# Substitutions in an antibody Fv against an Ilumatobacter tetratricopeptide repeat protein

The starting design is an antibody Fv, a paired heavy and light variable domain, and the modelling cannot say with confidence how it sits on its target. That target is a tetratricopeptide repeat group 5 domain-containing protein from Ilumatobacter, possibly just one domain of it.

Target sequence: MNVVDTEIAELRSEVERNPNDSFLRCNLAQLLASVGDHQAAMLHLGAAMQHARGPVAAGCVVAAIRIVTDDYARLWQLPAPSPDVALLSA

Starting Fv: VH: EVQLVESGGGVVQPGGSLRLSCVASGFSKYHLNMNWVRQAPGKGLEWVAFVMQNPDVSYYAESVRGRFTISRDDSKNTVFLQMDSLRPEDTAIYYCAKNATDGEVQSSLNILLHWGQGTLVTVSS VL: QSALTQPASVSGSPGQSITISCTGTSSDLGDYDYVSWYRQHPGEAPKAIIFDVSKRLSGISNRFSGSKFGNTASLTISGLQAEDEADYYCAADTDDDQTLFGGGTKVTVL

The two are predicted to dock like this:
């Protein structure tokens, strides 16, 4: 298991023990996005927004959402692949 | 046991610079979110700055924006406050203060639960 | 810089109750229940005592209670004791993702 996969596993455990901790979920979401799992990242950010208590926590979750969605949009700006590759991108 | 230790305070002339450090222990490496709060002699508390880990964002009080920079070194569990263009009004005890985690306080992460003992910054000509 | 207004001082005799007010705007305080209270004894760092308007931190006596109505939060100390002599600060998170402290209230036990 590489370093990022180990960190994802550790952070999932931290989130399971502290499910209302919006900062932990923001951390996990960014790691998931870094390995291309933007769907799971956004699910964690949705849960983080639900549990955010106060303007500081909510602002931090909004910032994380912007970072993950901007990263996803950047991947779609790559040069157009051949038709075969485009069909595999989902 | 959670501990926060500030260092780097001292005496400096107006226009000078100082760099404060806050070494944190007793936290998960995934919870290095930190505040600086200052207290001028005989005065009240003033929030100065906040930094969080992932996303990497920082916030500043308007009184220090553009002059102070908060940063962190996650490998050393250390948060810094770089203070440039110092003014006599910046004279204060500077505390680092850490927000509560969900495991410590179930309903609010905005409470400053952990405080260091502070480091004195004196800006005088 | 503080948008939260507290009285400069409040005093009471041992055994009495005192109340410290903390007033802000609707955007700084009234619209949210993110009010906390800190106690600071001379020469010491502040210590959190109340969060979310009315919830006591672990180890804080039930003589301390908090409330909020409209744009004003209140900290009440009942059964006043000598150790309660300290400075007290309210704090709130604002719409602009900043933490605001009140100006502080010195509590004197007569």
């Amino acid at each position: 298991m590489n370093v990022v996969d180990t960190e994802i596993a550790e952070l999932r455990s931290e989130v399971e023990r502290n499910p209302n901790d919006s900062f932990l979920r923001c951390n996990l979401a960014q790691l998931l996005a870094s390995v291309g799992d933007h769907q799971a990242a956004m699910l964690h950010l949705g849960a983080a927004m639900q549990h955010a208590r106060g303007p500081v926590a909510a602002g931090c979750v909004v910032a994380a959402i912007r970072i993950v969605t901007d990263d996803y949009a950047r991947l779609w700006q790559l040069p157009a692949p051949s038709p075969d590759v485009a069909l595999l991108s989902a | 046991e959670v501990q926060l230790v500030e260092s780097g305070g001292g005496v400096v002339q107006p226009g000078g610079s100082l760099r404060l450090s806050c070494v944190a222990s007793g936290f998960s490496k995934y919870h290095l979110n930190m505040n600086w709060v200052r207290q001028a002699p005989g005065k009240g508390l003033e929030w100065v700055a906040f930094v969080m880990q992932n996303p990497d964002v920082s916030y500043y009080a308007e009184s220090v924006r553009g002059r102070f920079t908060i940063s962190r070194d996650d490998s050393k569990n250390t948060v810094f406050l770089q203070m440039d263009s110092l003014r006599p009004e910046d004279t204060a005890i500077y505390y680092c203060a850490k927000n509560a985690t969900d495991g410590e306080v179930q309903s609010s992460l905005n409470i400053l639960l952990h405080w260091g003992q502070g480091t004195l910054v004196t800006v005088s000509s | 810089q503080s948008a939260l207004t507290q009285p400069a001082s409040v005093s009471g005799s041992p055994g009495q109750s005192i109340t410290i007010s903390c007033t802000g705007t609707s955007s700084d305080l009234g619209d949210y229940d993110y009010v906390s209270w800190y106690r600071q004894h001379p020469g010491e760092a502040p210590k959190a005592i109340i969060f979310d308007v009315s919830k006591r931190l672990s180890g804080i006596s039930n003589r301390f209670s908090g409330s909020k109505f409209g744009n004003t939060a209140s900290l009440t100390i009942s059964g006043l004791q000598a150790e309660d002599e300290a400075d007290y600060y309210c704090a709130a998170d604002t719409d602009d993702d900043q933490t605001l402290f009140g100006g502080g209230t010195k509590v004197t036990v007569l």

All structures and binding effects here are computed, and none is measured. Residues are numbered sequentially along each chain, so the numbers may differ from standard antibody schemes. Each variant is built on, and compared with, the working design, meaning the best one so far.

## Heavy D102R and light T94W

Heavy D102R with light T94W is predicted to bind worse than the starting design. The first reverses a charge in CDR-H3, and the second puts a bulky indole in place of a small polar side chain in CDR-L3. Neither design has a reliable pose, so contacts cannot explain the result. Both substitutions are dropped.

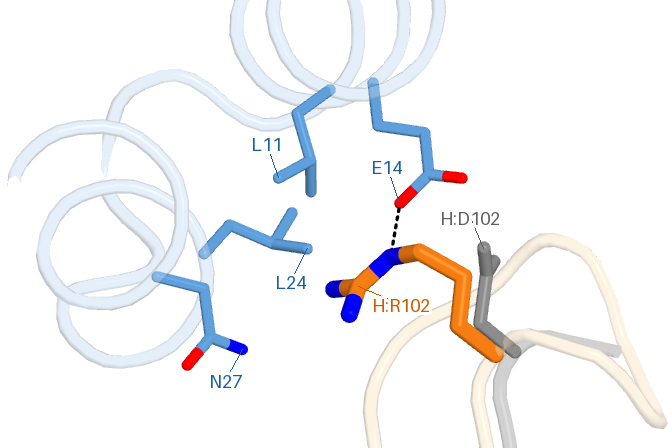
Heavy D102R with target Leu11, Glu14, Leu24 and Asn27, the old binder laid onto the new pose (old side chain gray, new one orange, target residues blue). Throughout, dashed lines are the polar contacts of just the one model drawn; some don't hold up in repeat predictions, and the text doesn't count them.

## Heavy D102N

Applied alone, heavy D102N is predicted to be detrimental to binding. Asparagine keeps roughly the shape of aspartate but lacks its negative charge, which suggests that the carboxylate matters. With the pose still uncertain, no partner can be assigned to it. Heavy Asp102 stays.

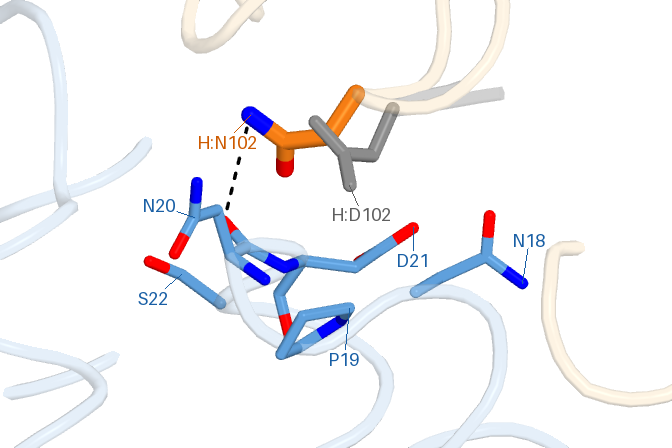
Heavy D102N with target Asn18, Pro19, Asn20, Asp21 and Ser22.

## Heavy K29Q, S108L and L109F

In the presence of heavy K29Q, S108L and L109F, modelled binding appears diminished. CDR-H1 loses a positive charge while CDR-H3 gains hydrophobic bulk at adjacent positions. There are no dependable contacts to compare and the three effects cannot be separated. None is kept.

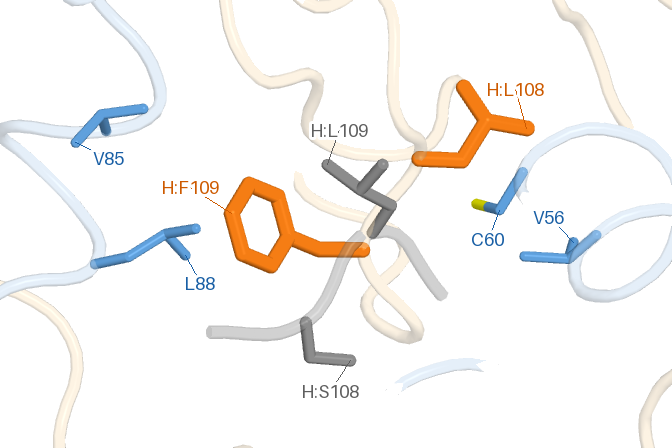
Heavy S108L and L109F with target Val56, Cys60, Val85 and Leu88, the old binder laid onto the new pose.

## Heavy D102K and S107E

Swapped into the working design, heavy D102K and S107E impair predicted binding. CDR-H3 trades an acid for a base and acquires a new acid further along. That acid evidently does not rescue the variant, though without a settled pose the structural cause is unknown. The starting sequence remains the working design.

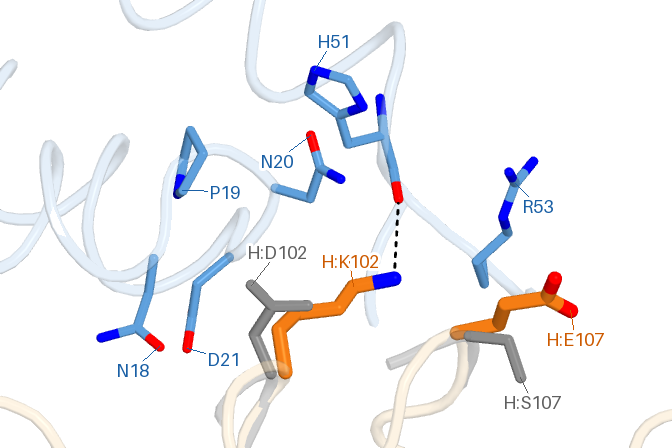
Heavy D102K and S107E with target Asn18, Pro19, Asn20, Asp21, His51 and Arg53.

## Heavy N54A

Compared with the working design, heavy N54A is predicted to bind better. The Fv now takes a definable pose, with heavy Ala54 in CDR-H2 resting against target Asn27. A methyl group plausibly fits against this helix more easily than a larger amide, which must shed water and find hydrogen-bond partners. The substitution stands alone, so it earns the credit and is carried forward.

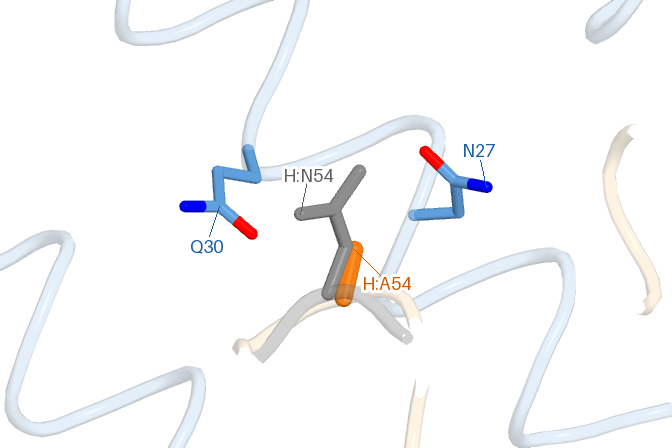
Heavy N54A with target Asn27 and Gln30.

## Heavy Y30I and D102E

Applied to this binder, heavy Y30I and D102E are predicted to be strongly detrimental. In the working design, heavy Tyr30 in CDR-H1 hydrogen-bonds to target Glu10 and lies against Glu10 and Leu11. Heavy Asp102 nestles against target Asn18, Asn20 and Asp21, hydrogen-bonding to the Asn20 backbone.

The variant can no longer be placed reliably. Isoleucine lacks tyrosine's ring and hydroxyl, while glutamate keeps the charge but may overreach the backbone contact. Either could be responsible, and both are discarded.

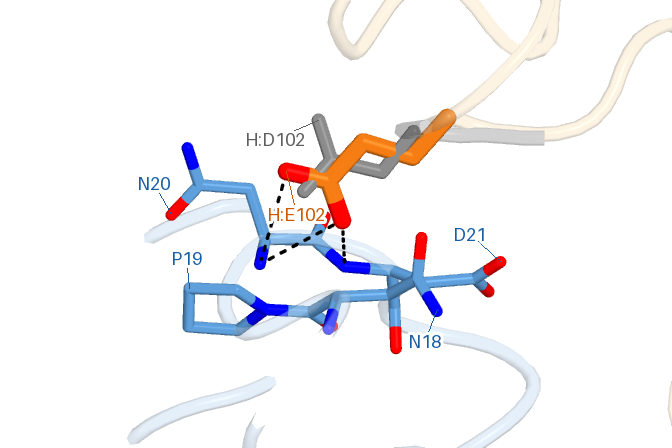
Heavy D102E with target Asn18, Pro19, Asn20 and Asp21.

## Heavy S107K and light D52S

With heavy S107K and light D52S present, computed binding appears greatly diminished. Both original residues engage target Arg53: heavy Ser107 through packing and a backbone hydrogen bond, and light Asp52 in CDR-L2 through a salt bridge. Afterwards the pose is uncertain. Removing an acid and adding a base around an arginine probably makes that site less welcoming, and the pair is not kept.

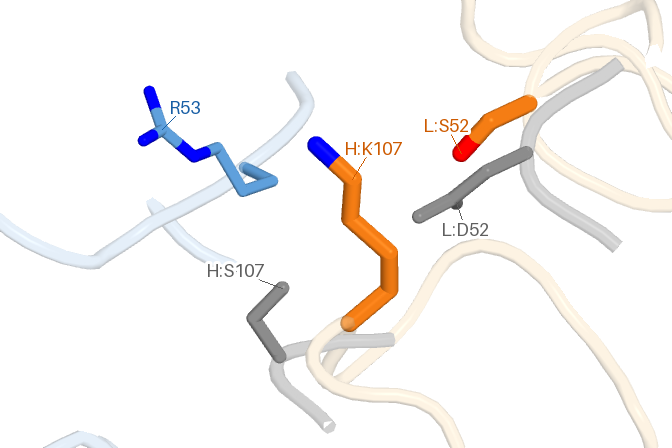
Heavy S107K and light D52S with target Arg53.

## Heavy N110Q and light D97F

Introduced together, heavy N110Q and light D97F boost predicted binding. Heavy Asn110 in CDR-H3 has no consistent partner, whereas the longer glutamine reaches target Val56. Light Asp97 in CDR-L3 only grazes target Pro55, Val56 and Gly59, whereas phenylalanine sits against Pro55 and Gly59. This nonpolar patch should suit a ring better than a carboxylate.

Elsewhere, heavy His31 gains contact with target Phe23, and heavy Asp102 adds a backbone hydrogen bond to target Asp21. Both substitutions join the working design, with their separate contributions unknown.

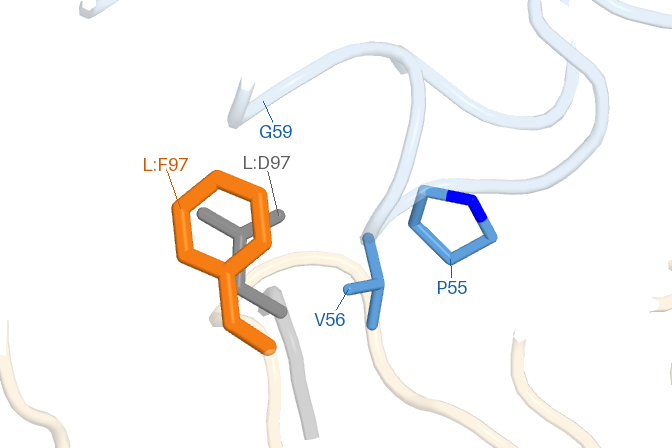
Light D97F with target Pro55, Val56 and Gly59.

## Heavy G103A and light T94D

Against the working design, heavy G103A with light T94D comes out better in the prediction. Heavy position 103 in CDR-H3 only brushes target Asn18, as either glycine or alanine. Light Thr94 skims target Pro55, its aspartate replacement has no lasting contact, and heavy Gln110 loses its contact with target Val56.

These contacts do not explain the gain. Alanine might restrict the loop's flexibility, but that is conjecture. Both substitutions are carried forward.

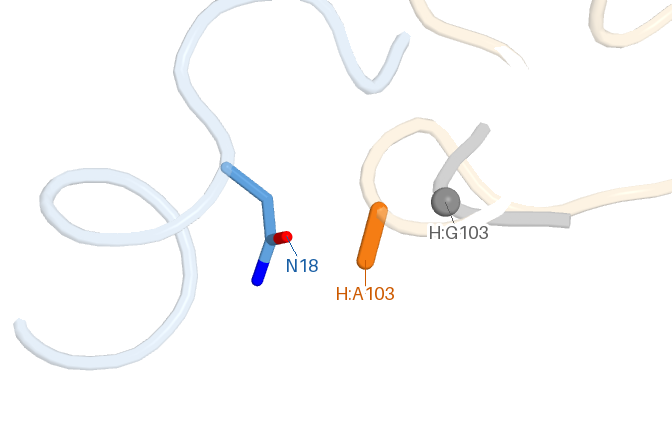
Heavy G103A with target Asn18.

## Heavy S28R and V57D

Heavy S28R and V57D are predicted to be highly detrimental to this binder. In CDR-H1, the hydrogen bond from heavy Ser28 to target Glu14 becomes a salt bridge, but the new arginine also approaches the like charge of target Arg17. In CDR-H2, heavy Val57 lies against target Val62, while aspartate finds no stable partner.

Heavy His31 and Asp102 also lose hydrogen bonds to target Asp21, and heavy Met52 leaves target Cys26. New light-chain contacts with target Gly54 and Val56 apparently cannot compensate. Neither substitution is retained.

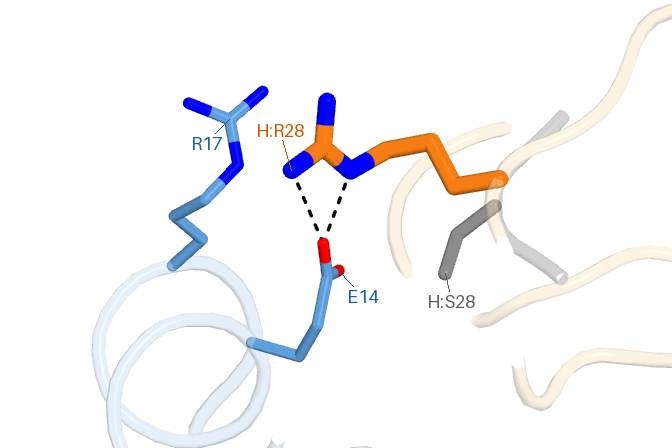
Heavy S28R with target Glu14 and Arg17.

## Heavy P55R and V57A

In the presence of heavy P55R and V57A, predicted binding falls sharply. Heavy Pro55 normally covers target Gly59, Val62 and Ala63, with heavy Val57 also meeting Val62. The variant has no trustworthy pose. Replacing a compact, rigid proline with a long cation while trimming the valine probably spoils the fit of CDR-H2 to this nonpolar helix face. The working design is unchanged.

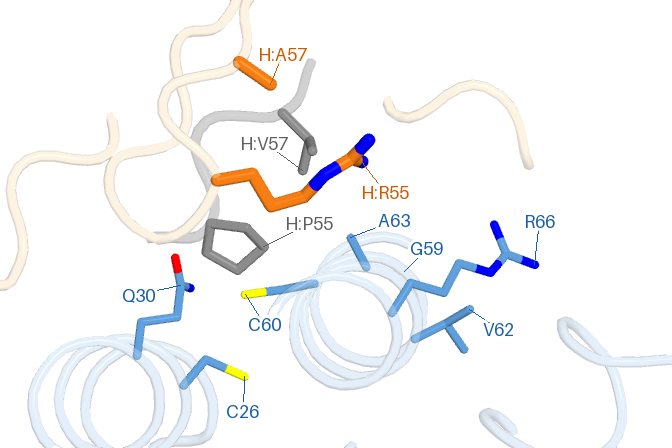
Heavy P55R and V57A with target residues including Gly59, Val62, Ala63 and Arg66.

## Heavy S28R and light D93Q

Swapped into the working design, heavy S28R and light D93Q severely impair modelled binding. Heavy Arg28 again exchanges serine's hydrogen bond for a salt bridge with target Glu14, close to target Arg17. Light Asp93 in CDR-L3 makes a backbone hydrogen bond to target Arg53, whereas glutamine rests on target Pro55.

The pose shifts: light Tyr32 and Tyr34 reach target Leu87 and Asp84, while heavy Met52 and Leu109 leave target Cys26 and Ser22. Both variants containing heavy Arg28 fare badly, so charge repulsion is a reasonable suspect, although neither isolates it. This pair is dropped too.

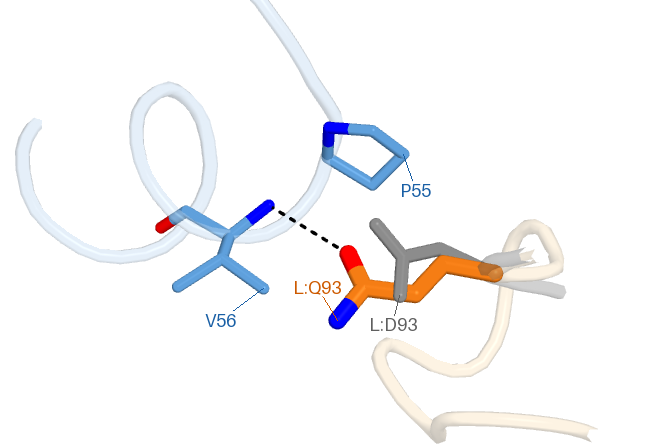
Light D93Q with target Pro55 and Val56, the old binder laid onto the new pose.

## Heavy S107G, heavy L109V and light Y34F

Heavy S107G and L109V with light Y34F are predicted to bind better than the working design. By now heavy Ser107 only grazes target Asn20 and His51, and glycine keeps just the faint Asn20 contact. Heavy Val109 retains leucine's packing against target Asp21 and Phe23 but gives up Ser22. In CDR-L1, light Phe34 keeps tyrosine's contact with target Arg53 and adds His51.

CDR-H1 also readjusts. Heavy Lys29 switches its salt bridge from target Glu10 to Glu7, heavy Tyr30 trades packing on target Glu10 for Leu24, and heavy Ser28 loses its bond to target Glu14. In the framework, heavy Trp47 meets target Pro55. The three smaller side chains may let the Fv settle more comfortably, and all are carried forward.

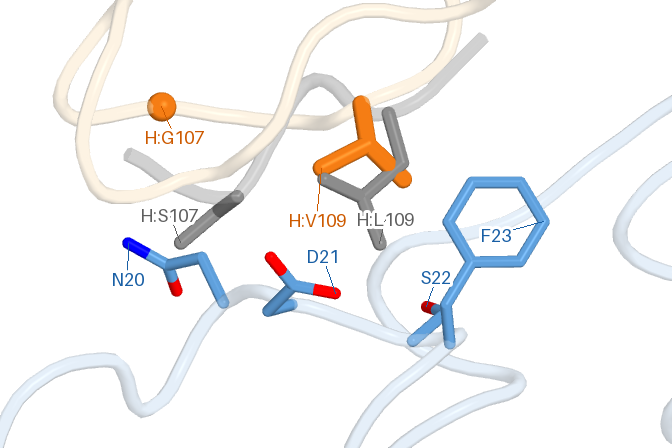
Heavy S107G and L109V with target Asn20, Asp21, Ser22 and Phe23, the old binder laid onto the new pose.

## Light D96G and T99L

Applied to this design, light D96G and T99L are expected to weaken binding. In CDR-L3, light Asp96 has no regular target partner and light Thr99 just brushes target Pro55. Neither replacement makes a persistent contact.

Further away, heavy Lys29 returns from target Glu7 to Glu10. Heavy Tyr30 regains packing on target Glu10 but loses Leu24 and a backbone hydrogen bond to Asn27. The local contacts explain little, so an indirect effect through loop shape is possible. Both substitutions are left out.

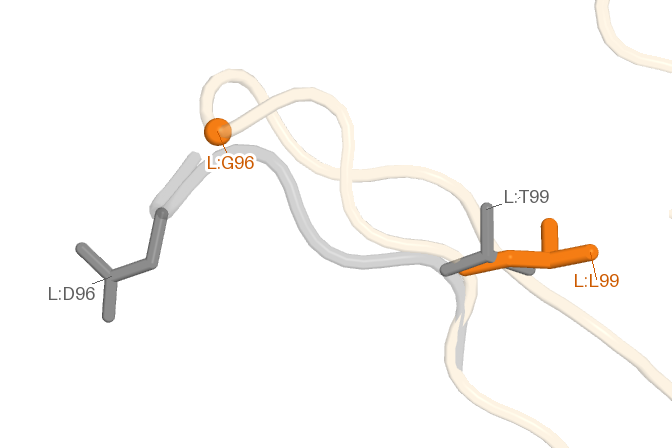
Light D96G and T99L, the old binder laid onto the new pose, with no target residue near enough to draw.

## Heavy N99Y and V105L

With heavy N99Y and V105L in CDR-H3, computed binding appears diminished. Heavy position 99 contacts target Phe23 as either asparagine or tyrosine, and heavy position 105 has no consistent contact in either form. The added bulk therefore brings no new partner at these sites.

Heavy Lys29 and Tyr30 again shift toward target Glu10, giving up Glu7 and Leu24. Heavy Ser28 regains its bond to target Glu14, and heavy His31 loses packing against target Asp21. The larger residues may disturb how the Fv seats, and neither is kept.

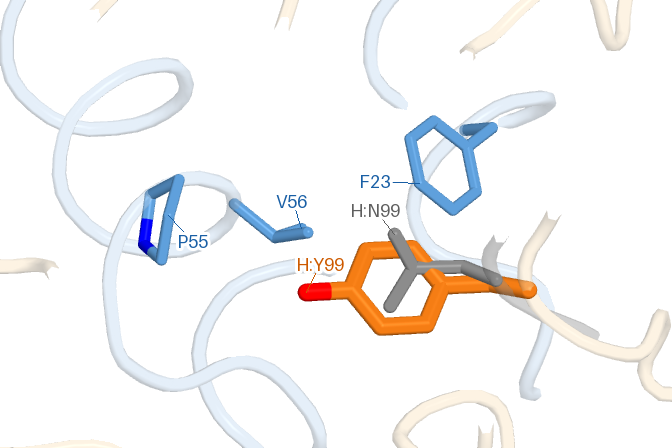
Heavy N99Y with target Phe23, Pro55 and Val56.

## The resulting design

The best design overall carries heavy N54A, G103A, S107G, L109V and N110Q, plus light Y34F, T94D and D97F. It is predicted to bind far better than the start, with moderate confidence in the modelled interface.

Final Fv: VH: EVQLVESGGGVVQPGGSLRLSCVASGFSKYHLNMNWVRQAPGKGLEWVAFVMQAPDVSYYAESVRGRFTISRDDSKNTVFLQMDSLRPEDTAIYYCAKNATDAEVQGSVQILLHWGQGTLVTVSS VL: QSALTQPASVSGSPGQSITISCTGTSSDLGDYDFVSWYRQHPGEAPKAIIFDVSKRLSGISNRFSGSKFGNTASLTISGLQAEDEADYYCAADDDDFQTLFGGGTKVTVL

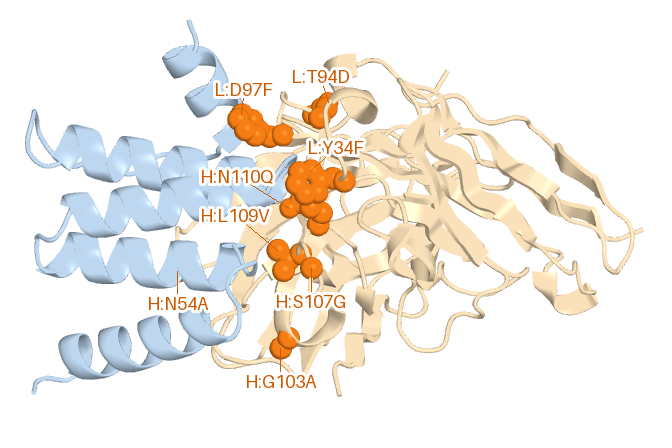
The whole final complex, with the target pale blue, the binder pale orange and the side chains that differ from the start as orange spheres.

## What this target wants from a binder

The predictions favor a close fit around target Phe23, supplied by heavy His31, Asn33, Phe50, Met52, Asn99 and Val109. Beside it, they favor a short acid at heavy position 102 for the target's Asn18 to Asp21 loop. Every variant replacing that aspartate fares worse, though only asparagine is tested alone. Heavy Lys29 and Tyr30 offer a cation and an aromatic hydroxyl to target Glu7 and Glu10.

Along the target helix from Pro55 to Ala63, the models favor largely nonpolar partners: compact heavy Pro55 and Val57, and the rings of heavy Trp47, Phe50 and Tyr59 and light Phe97. Against target Asn27, the small heavy Ala54 is the only gain traced to a single substitution. Target Arg53 is held by the aromatic light Tyr32 and Phe34, acidic light Asp93 and a hydrogen bond from heavy Gln110 to its backbone. In the final model, light Asp94 also bonds backbone to backbone with target Gly54.

The predictions argue against charged residues facing the nonpolar helix, added cations near target Arg17 or Arg53, and extra bulk at heavy positions 99 and 109. These cautions are inferred from combined substitutions, but together they favor close packing and preserved hydrogen bonds over larger side chains or a new salt bridge beside a like charge.